Designing an antibody Fv against diphthamide biosynthesis protein 3

A proline flanked by cysteines stands out at this site on diphthamide biosynthesis protein 3. It sits in a short turn between two strands, and the site also takes in a serine-rich loop and several acidic residues.

Target sequence: MAVFHDEVEIEDFEYDAESGTYSYPCPCGDRFLITREDLENGEEVATCPSCSLILRVIYDQEQFMRDEVIAEPVANKELVKC

Starting Fv: VH: QVQLQESGPGLVKPSETLSLTCTVSGFIDSNSLLHWVRQAPGKGLEWLGVINYKGRAYYNTPFTSRLTISVDTSKNQFSLKLSSVTAADTAVYYCARVEDNRDVHWGQGTLVTVSS VL: EIVLTQSPDFQSVTPKEKVTITCRASQSVGSSLHWYQQKPDQSPKLLIKHASTLESGIPSRFSGSGSGTDFTLTINSLEAEDAATYYCQQTYSLPQTFGQGTKLEIK

A model of the two together, with the target as the first chain:
């Protein structure tokens, strides 16, 4: 079982629209990365290209995977909210 | 030019809490990783922990029960508290800021002596 | 925890000679290994980042090499001002760790 360094809401990531990449600062001096495509495919792990640390990404998979307004009660669909 | 400066008491009694503050002359931004490192006299460097701008911290394993790191971005400060100190905690304490592309700035260090 | 073992612990060196310092990691750290120089009563100064990238402002006589578990810092033609203690640091895993240090003195 991988041990997450932290669990972070996708809203706290910086987004680069040109590359489609979300990033968050890593203690090693690089950044944790996860792409919009990864999120659309249900991925919840952001990784650092320079080190072994990983983040669990908290996001609403249903809302994130669609271009349309979600008509369902999505308030209870947060990925990692305890 | 980014400068970091540690401040706090240089003498702490055994069993009490060591408390230090690091002031960053620039600013702490969303890319900053803020570290504490110490060096006992004549010894090597020991990594204590790291905190980010949102206050998320990770501590070196031996210190998880007695170390607290905190950040106040509005004052451009982050702090260290180490409880229940002994003579083994006598060291020069450094703060450091790490940014993207491993842009690293260290404070000058402050000696804290634990003695009765 | 990843242990970094430096060799040698101490070396006395004649100016203009080549100096080689090694750092061995207890498990792979990829290229997330950095080298610092520390002079007495000073904070550490970054020399080499990511195993081999020379930090801006550091003389070209310093170089680094290696990946995985075996790393080398080289000083090609030692200068008097290079007398210091040198540390390797890994940032591949938390906790971050430092080697025990290598003290260089000038004969």
């Amino acid at each position: 079982m991988a041990v997450f360094h932290d669990e972070v809401e996708i809203e706290d990531f910086e987004y680069d629209a040109e590359s489609g990449t979300y990033s968050y600062p890593c203690p090693c001096g690089d950044r944790f990365l996860i792409t919009r495509e990864d999120l659309e495919n249900g991925e919840e792990v952001a990784t650092c290209p320079s080190c072994s640390l990983i983040l669990r990404v908290i996001y609403d998979q249903e809302q994130f995977m669609r271009d349309e307004v979600i008509a369902e009660p999505v308030a209870n669909k947060e990925l990692v909210k305890c | 030019q980014v400068q970091l400066q540690e401040s706090g008491p240089g003498l702490v009694k055994p069993s009490e809490t060591l408390s230090l503050t690091c002031t960053v002359s620039g600013f702490i931004d969303s890319n900053s990783l803020l570290h504490w490192v110490r060096q006992a006299p004549g010894k090597g460097l020991e990594w204590l922990g790291v905190i980010n701008y949102k206050g998320r911290a990770y501590y070196n394993t031996p210190f998880t029960s007695r170390l607290t790191i905190s950040v106040d971005t509005s004052k451009n400060q982050f702090s260290l508290k180490l409880s229940s100190v002994t003579a083994a905690d006598t060291a020069v304490y450094y703060c450091a800021r790490v940014e993207d592309n491993r842009d690293v700035h260290w404070g000058q260090g402050t000696l804290v002596t634990v003695s009765s | 925890e990843i242990v970094l073992t430096q060799s040698p612990d101490f070396q006395s060196v004649t100016p203009k000679e080549k100096v080689t310092i090694t750092c061995r990691a207890s498990q792979s750290v990829g290229s997330s290994l950095h080298w610092y120089q520390q002079k007495p009563d000073q904070s550490p100064k970054l020399l080499i980042k990511h195993a081999s990238t020379l930090e801006s402002g550091i003389p070209s006589r310093f170089s680094g090499s290696g990946s995985g578990t075996d790393f080398t810092l080289t000083i090609n033609s030692l200068e008097a001002e290079d007398a210091a203690t040198y540390y390797c640091q890994q940032t591949y895993s938390l906790p971050q760790t430092f080697g025990q240090g290598t003290k260089l003195e000038i004969k």

All structures and binding outcomes here come from computation, not from measurement. Numbering runs sequentially along each chain, and antibody residues are marked heavy or light.

At the start, that proline, target P27, lies against heavy L33, heavy V50 and light L94. Further out, heavy K54, R56 and D100 form salt bridges with target D12, D6 and R31, respectively. Each variant is made from and compared with the baseline, meaning the best design so far.

1. Heavy V50L with light T91Y is predicted to weaken binding greatly. In the baseline, heavy V50 rests on target P27 and light T91 on target C28. Both replacements are larger and may crowd the turn, but the variant cannot be placed reliably and neither change is tested alone. The starting design stays.

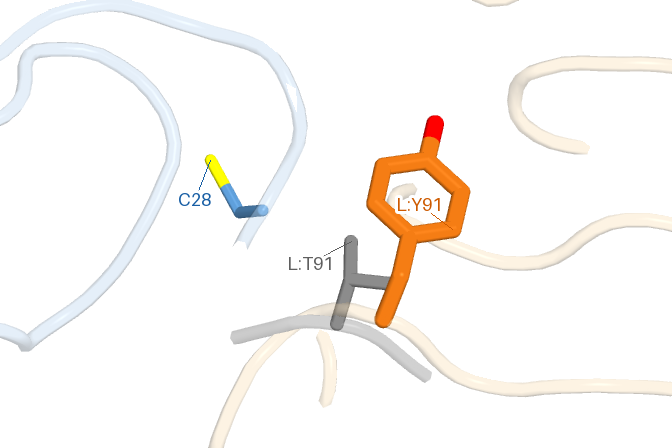
Light T91Y beside target C28, with the old side chain gray, the new one orange and the target blue. In every panel, a dashed line is a polar contact in that particular model; some don't hold up in repeat predictions, and the text doesn't count them.

2. Light L94F has a negative predicted effect and is dropped. This CDR-L3 leucine fits against target P27 and L53. A rigid aromatic ring may suit that space less well, though no dependable pose confirms it.

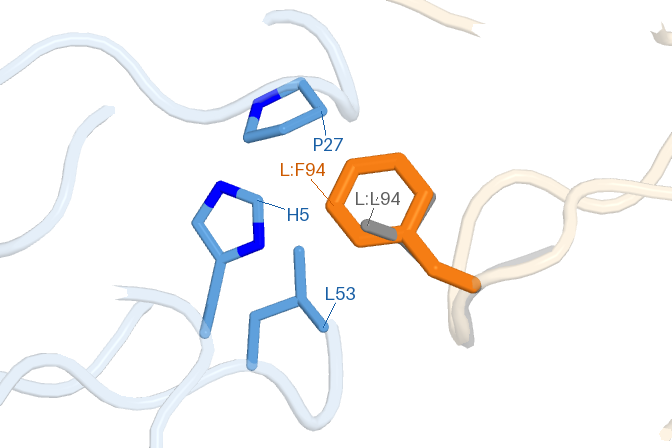
Light L94F overlaid on the earlier pose, with target H5, P27 and L53.

3. With heavy V98T and light L94T, the modelled interface deteriorates sharply, so neither is kept. Heavy V98 only grazes target G29, whereas light L94 gives target P27 and L53 a nonpolar partner. Shortening that leucine and adding a hydroxyl is a plausible cause, but the changes come together and the new contacts are uncertain.

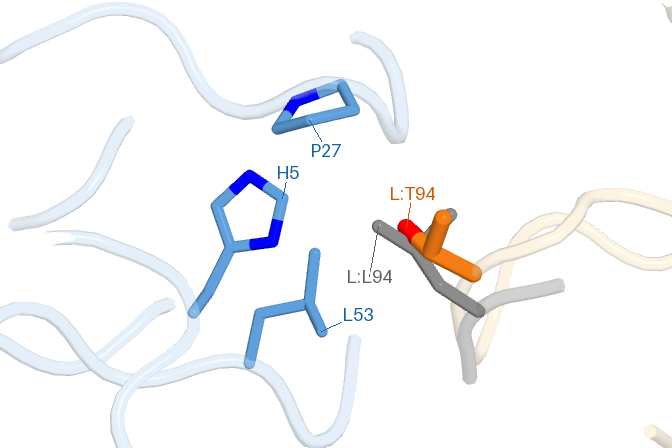
Light L94T near target H5, P27 and L53.

4. Heavy Y53W/R102Y is predicted to boost binding substantially. In CDR-H2, heavy Y53 hardly reaches target D12, while the tryptophan lies against target Y24 and P25, whose rings suit a broad aromatic face. In CDR-H3, heavy R102's hydrogen bond to the target C28 backbone gives way to one between the backbones of heavy Y102 and target G29. Either change could supply the gain, and both enter the baseline.

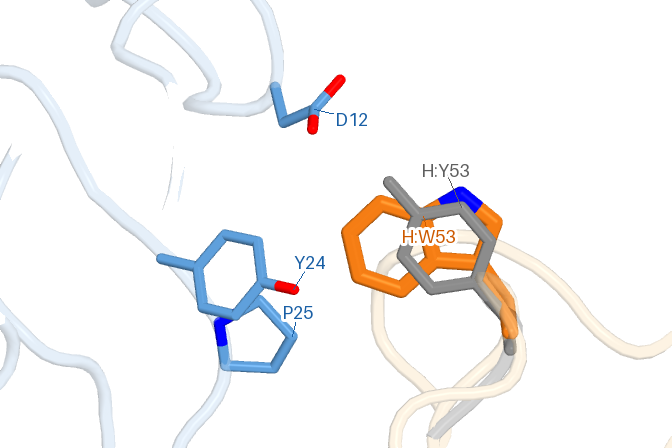
Heavy Y53W with target D12, Y24 and P25.

5. Heavy E99D is predicted to be harmful and is discarded. Both acids merely brush target G29, so the contacts do not explain the loss.

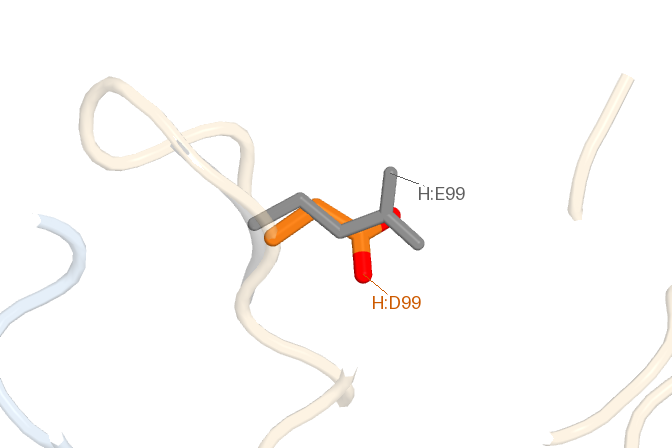
Heavy E99D, with no target residue close enough to draw.

6. For heavy S32Y, the predicted effect is positive, and the baseline takes it up. Neither side chain touches the target consistently. Elsewhere, heavy H35 now meets target P27 and hydrogen-bonds to its backbone, while heavy N31 loses its hydrogen bond to target R31. The tyrosine may act indirectly, by adjusting how CDR-H1 sits.

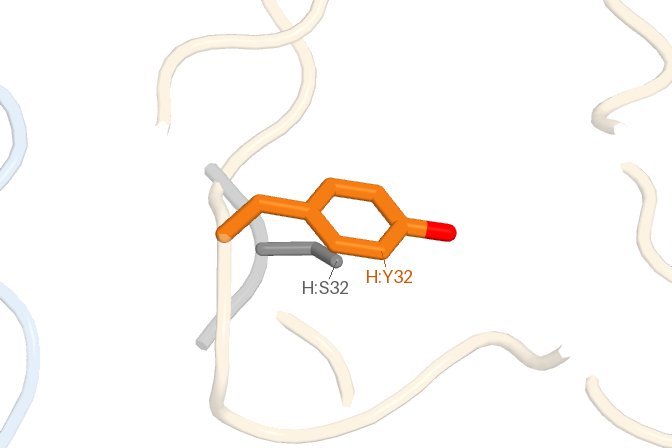
Heavy S32Y, with no target residue within drawing range.

7. Heavy Y58P is predicted to diminish binding severely, so the tyrosine stays. Its ring leans on target H5 in the baseline. Proline removes that aromatic surface and restricts the backbone, which could distort CDR-H2, although the variant's placement is too uncertain to tell.

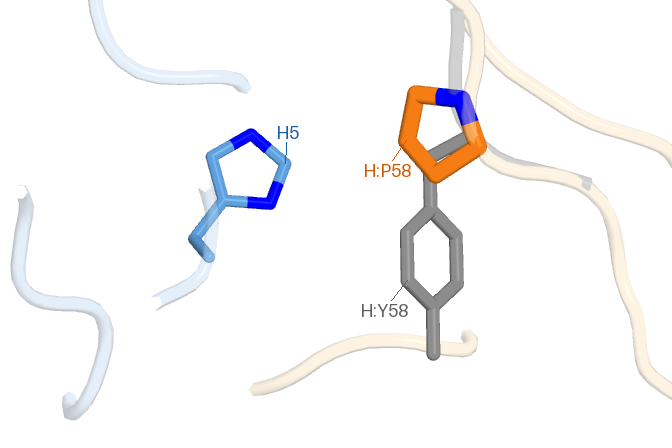
Heavy Y58P overlaid on the earlier pose, beside target H5.

8. Heavy K54Q/D100G has a strongly negative predicted effect and is set aside. Heavy K54 lies along target D12 and heavy D100 along target R31, each pairing opposite charges. Neutral replacements cannot form those salt bridges, and glycine may also loosen CDR-H3. No reliable pose emerges, and the cost cannot be divided between the changes.

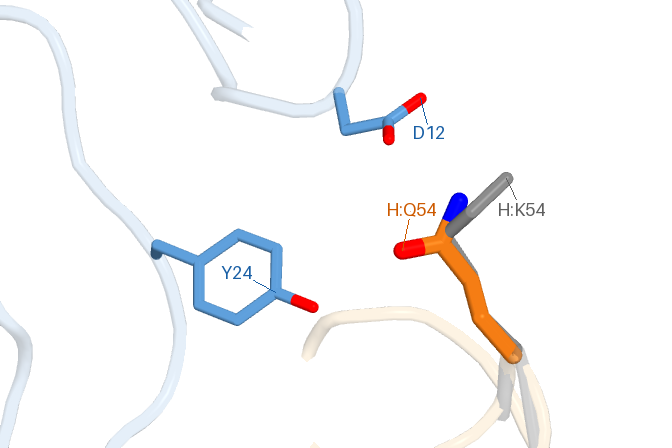
Heavy K54Q overlaid on the earlier pose, with target D12 and Y24.

9. Heavy R56Y is predicted to be very harmful, and the baseline stands. The arginine forms a salt bridge with target D6 and a hydrogen bond to the target E7 backbone. The variant's contacts are unresolved, but losing a positive charge beside this acidic stretch is a likely reason.

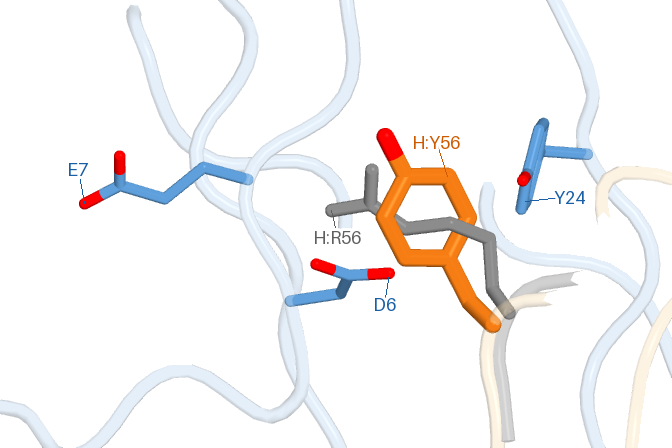
Heavy R56Y overlaid on the earlier pose, with target D6, E7 and Y24.

10. With heavy W53R, the modelled interface deteriorates. The tryptophan covers target Y24 and P25, whereas the arginine finds no lasting partner. The pose moves, bringing heavy N31 against target P25 and costing heavy D100 its packing with target R31. This single change suggests that the ring matters in its own right, and tryptophan is retained.

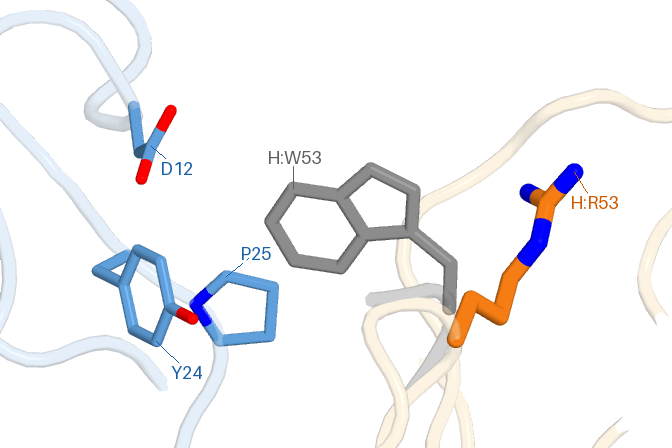
Heavy W53R near target D12, Y24 and P25.

11. Heavy W53Y plus light T91I is predicted to weaken binding sharply, and neither carries forward. The first gives up the tryptophan on target Y24 and P25, and the second puts a larger, nonpolar group where threonine meets target C28. Both variants that enlarge light T91 fare badly and lack a trustworthy pose, but each includes another change, so crowding remains a guess.

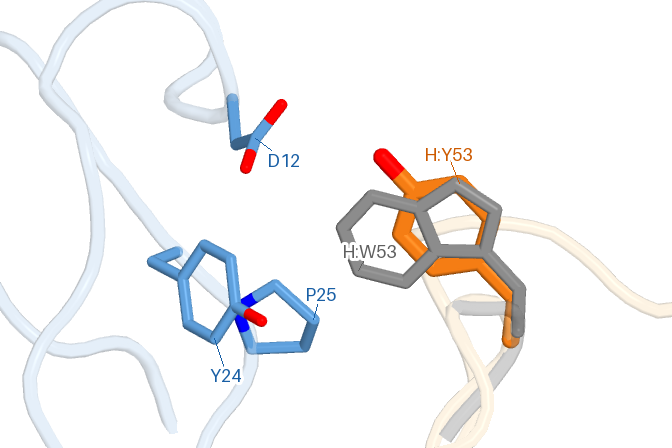
Heavy W53Y overlaid on the earlier pose, with target D12, Y24 and P25.

12. Heavy Y102F with light Y92R is predicted to diminish binding, so both tyrosines remain. Heavy F102 keeps the backbone hydrogen bond to target G29. Light R92 likewise keeps the packing against target C51 and S52 and its backbone bonds to S52. Heavy Y58 even gains contact with target D6, leaving the decline unexplained by the contacts.

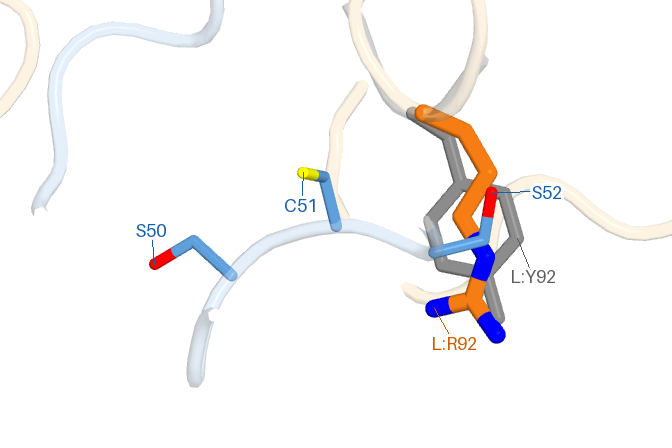
Light Y92R against target S50, C51 and S52.

13. Heavy K54R is predicted to be harmless, with no clear benefit. Arginine preserves the salt bridge to target D12 without the lysine's packing, which suggests that charge matters more here than exact shape. The baseline keeps lysine.

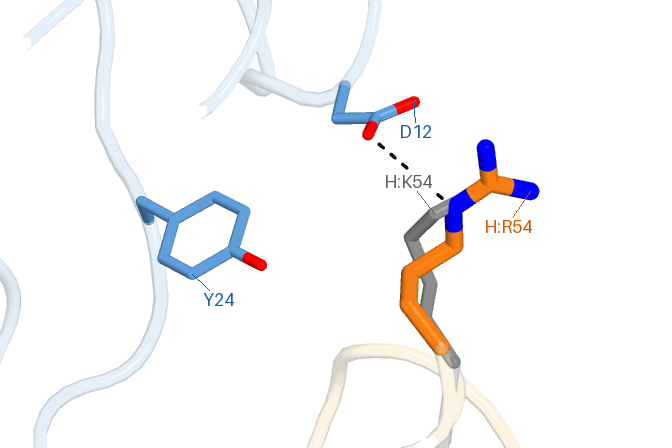
Heavy K54R beside target D12 and Y24.

14. Heavy N31S/L33T is predicted to strengthen binding, and the pair joins the baseline. The smaller heavy T33 still meets target P25 and P27 but lets go of C26. Heavy S31 skims target R31, where the asparagine has no stable contact. The heavy S30 backbone also gains a hydrogen bond to target R31, while heavy R56 loses its bond to the target E7 backbone. Smaller side chains may let CDR-H1 settle more comfortably, though neither change can take sole credit.

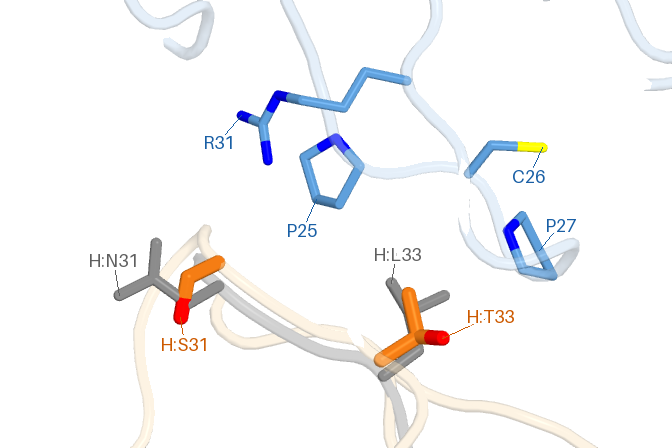
Heavy N31S/L33T with target P25, C26, P27 and R31.

15. For heavy T33Y, the predicted effect is negative. The tyrosine spans target P25, C26 and P27 and hydrogen-bonds to the P25 backbone, while heavy W53 and R56 add contacts of their own. However, heavy S30 and N52 lose their hydrogen bonds to target R31 and Y24, and heavy V50 comes off target P27. The bulky ring seems to make its contacts at its neighbours' expense, and threonine stays.

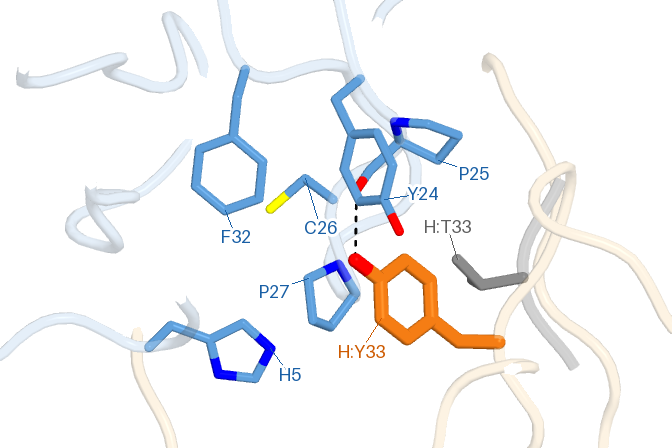
Heavy T33Y among target H5, Y24, P25, C26, P27 and F32.

16. With heavy H35Y/K54H, the modelled interface deteriorates greatly, and both changes are dropped. Heavy H35 sits against target P27, where tyrosine may be too large. Histidine is mostly uncharged at neutral pH, so it probably replaces heavy K54 at target D12 less well than arginine does. With paired changes and no credible pose, both explanations are tentative.

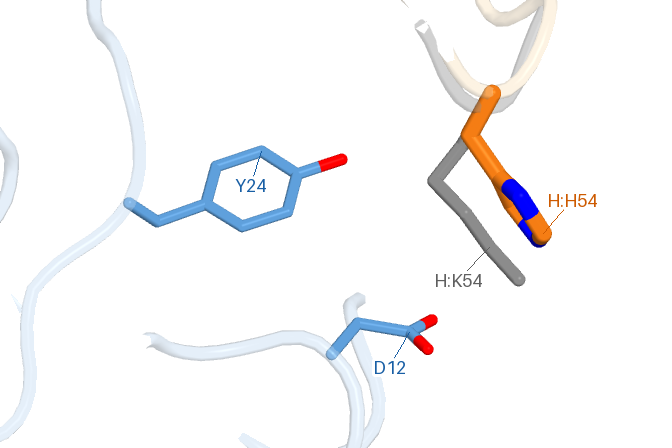
Heavy K54H overlaid on the earlier pose, with target D12 and Y24.

The best design overall is variant 14, carrying heavy N31S/S32Y/L33T/Y53W/R102Y and the original light chain. Its interface is modelled with confidence, and its predicted binding is far better than that of the starting Fv.

Final Fv: VH: QVQLQESGPGLVKPSETLSLTCTVSGFIDSSYTLHWVRQAPGKGLEWLGVINWKGRAYYNTPFTSRLTISVDTSKNQFSLKLSSVTAADTAVYYCARVEDNYDVHWGQGTLVTVSS VL: EIVLTQSPDFQSVTPKEKVTITCRASQSVGSSLHWYQQKPDQSPKLLIKHASTLESGIPSRFSGSGSGTDFTLTINSLEAEDAATYYCQQTYSLPQTFGQGTKLEIK

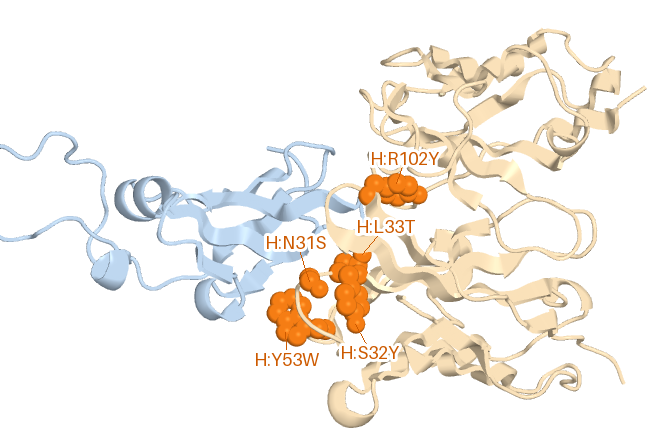
The final complex, with the target pale blue, the Fv pale orange and side chains that differ from the start as orange spheres.

So what does this target want? The predictions favor modest side chains around its proline turn: heavy T33, H35 and V50 and light L94 against target P27, with light T91 at target C28. A large aromatic belongs to one side, where heavy W53 covers target Y24 and P25. Heavy Y32 also helps, apparently indirectly.

They also favor complementary charges: lysine or arginine at heavy 54 for target D12, arginine at heavy 56 for target D6, and probably an acid at heavy 100 for target R31. Heavy N101 and Y102 bond to target G29 through the backbone, as light Y92 does to target S52, although keeping those bonds does not make the side chains interchangeable.

The predictions argue against extra bulk around target P27, neutralizing the salt bridges, shortening heavy E99 and placing proline at heavy 58. The evidence on bulk is clearest at heavy 33 and light 94, where aromatic replacements are tested alone.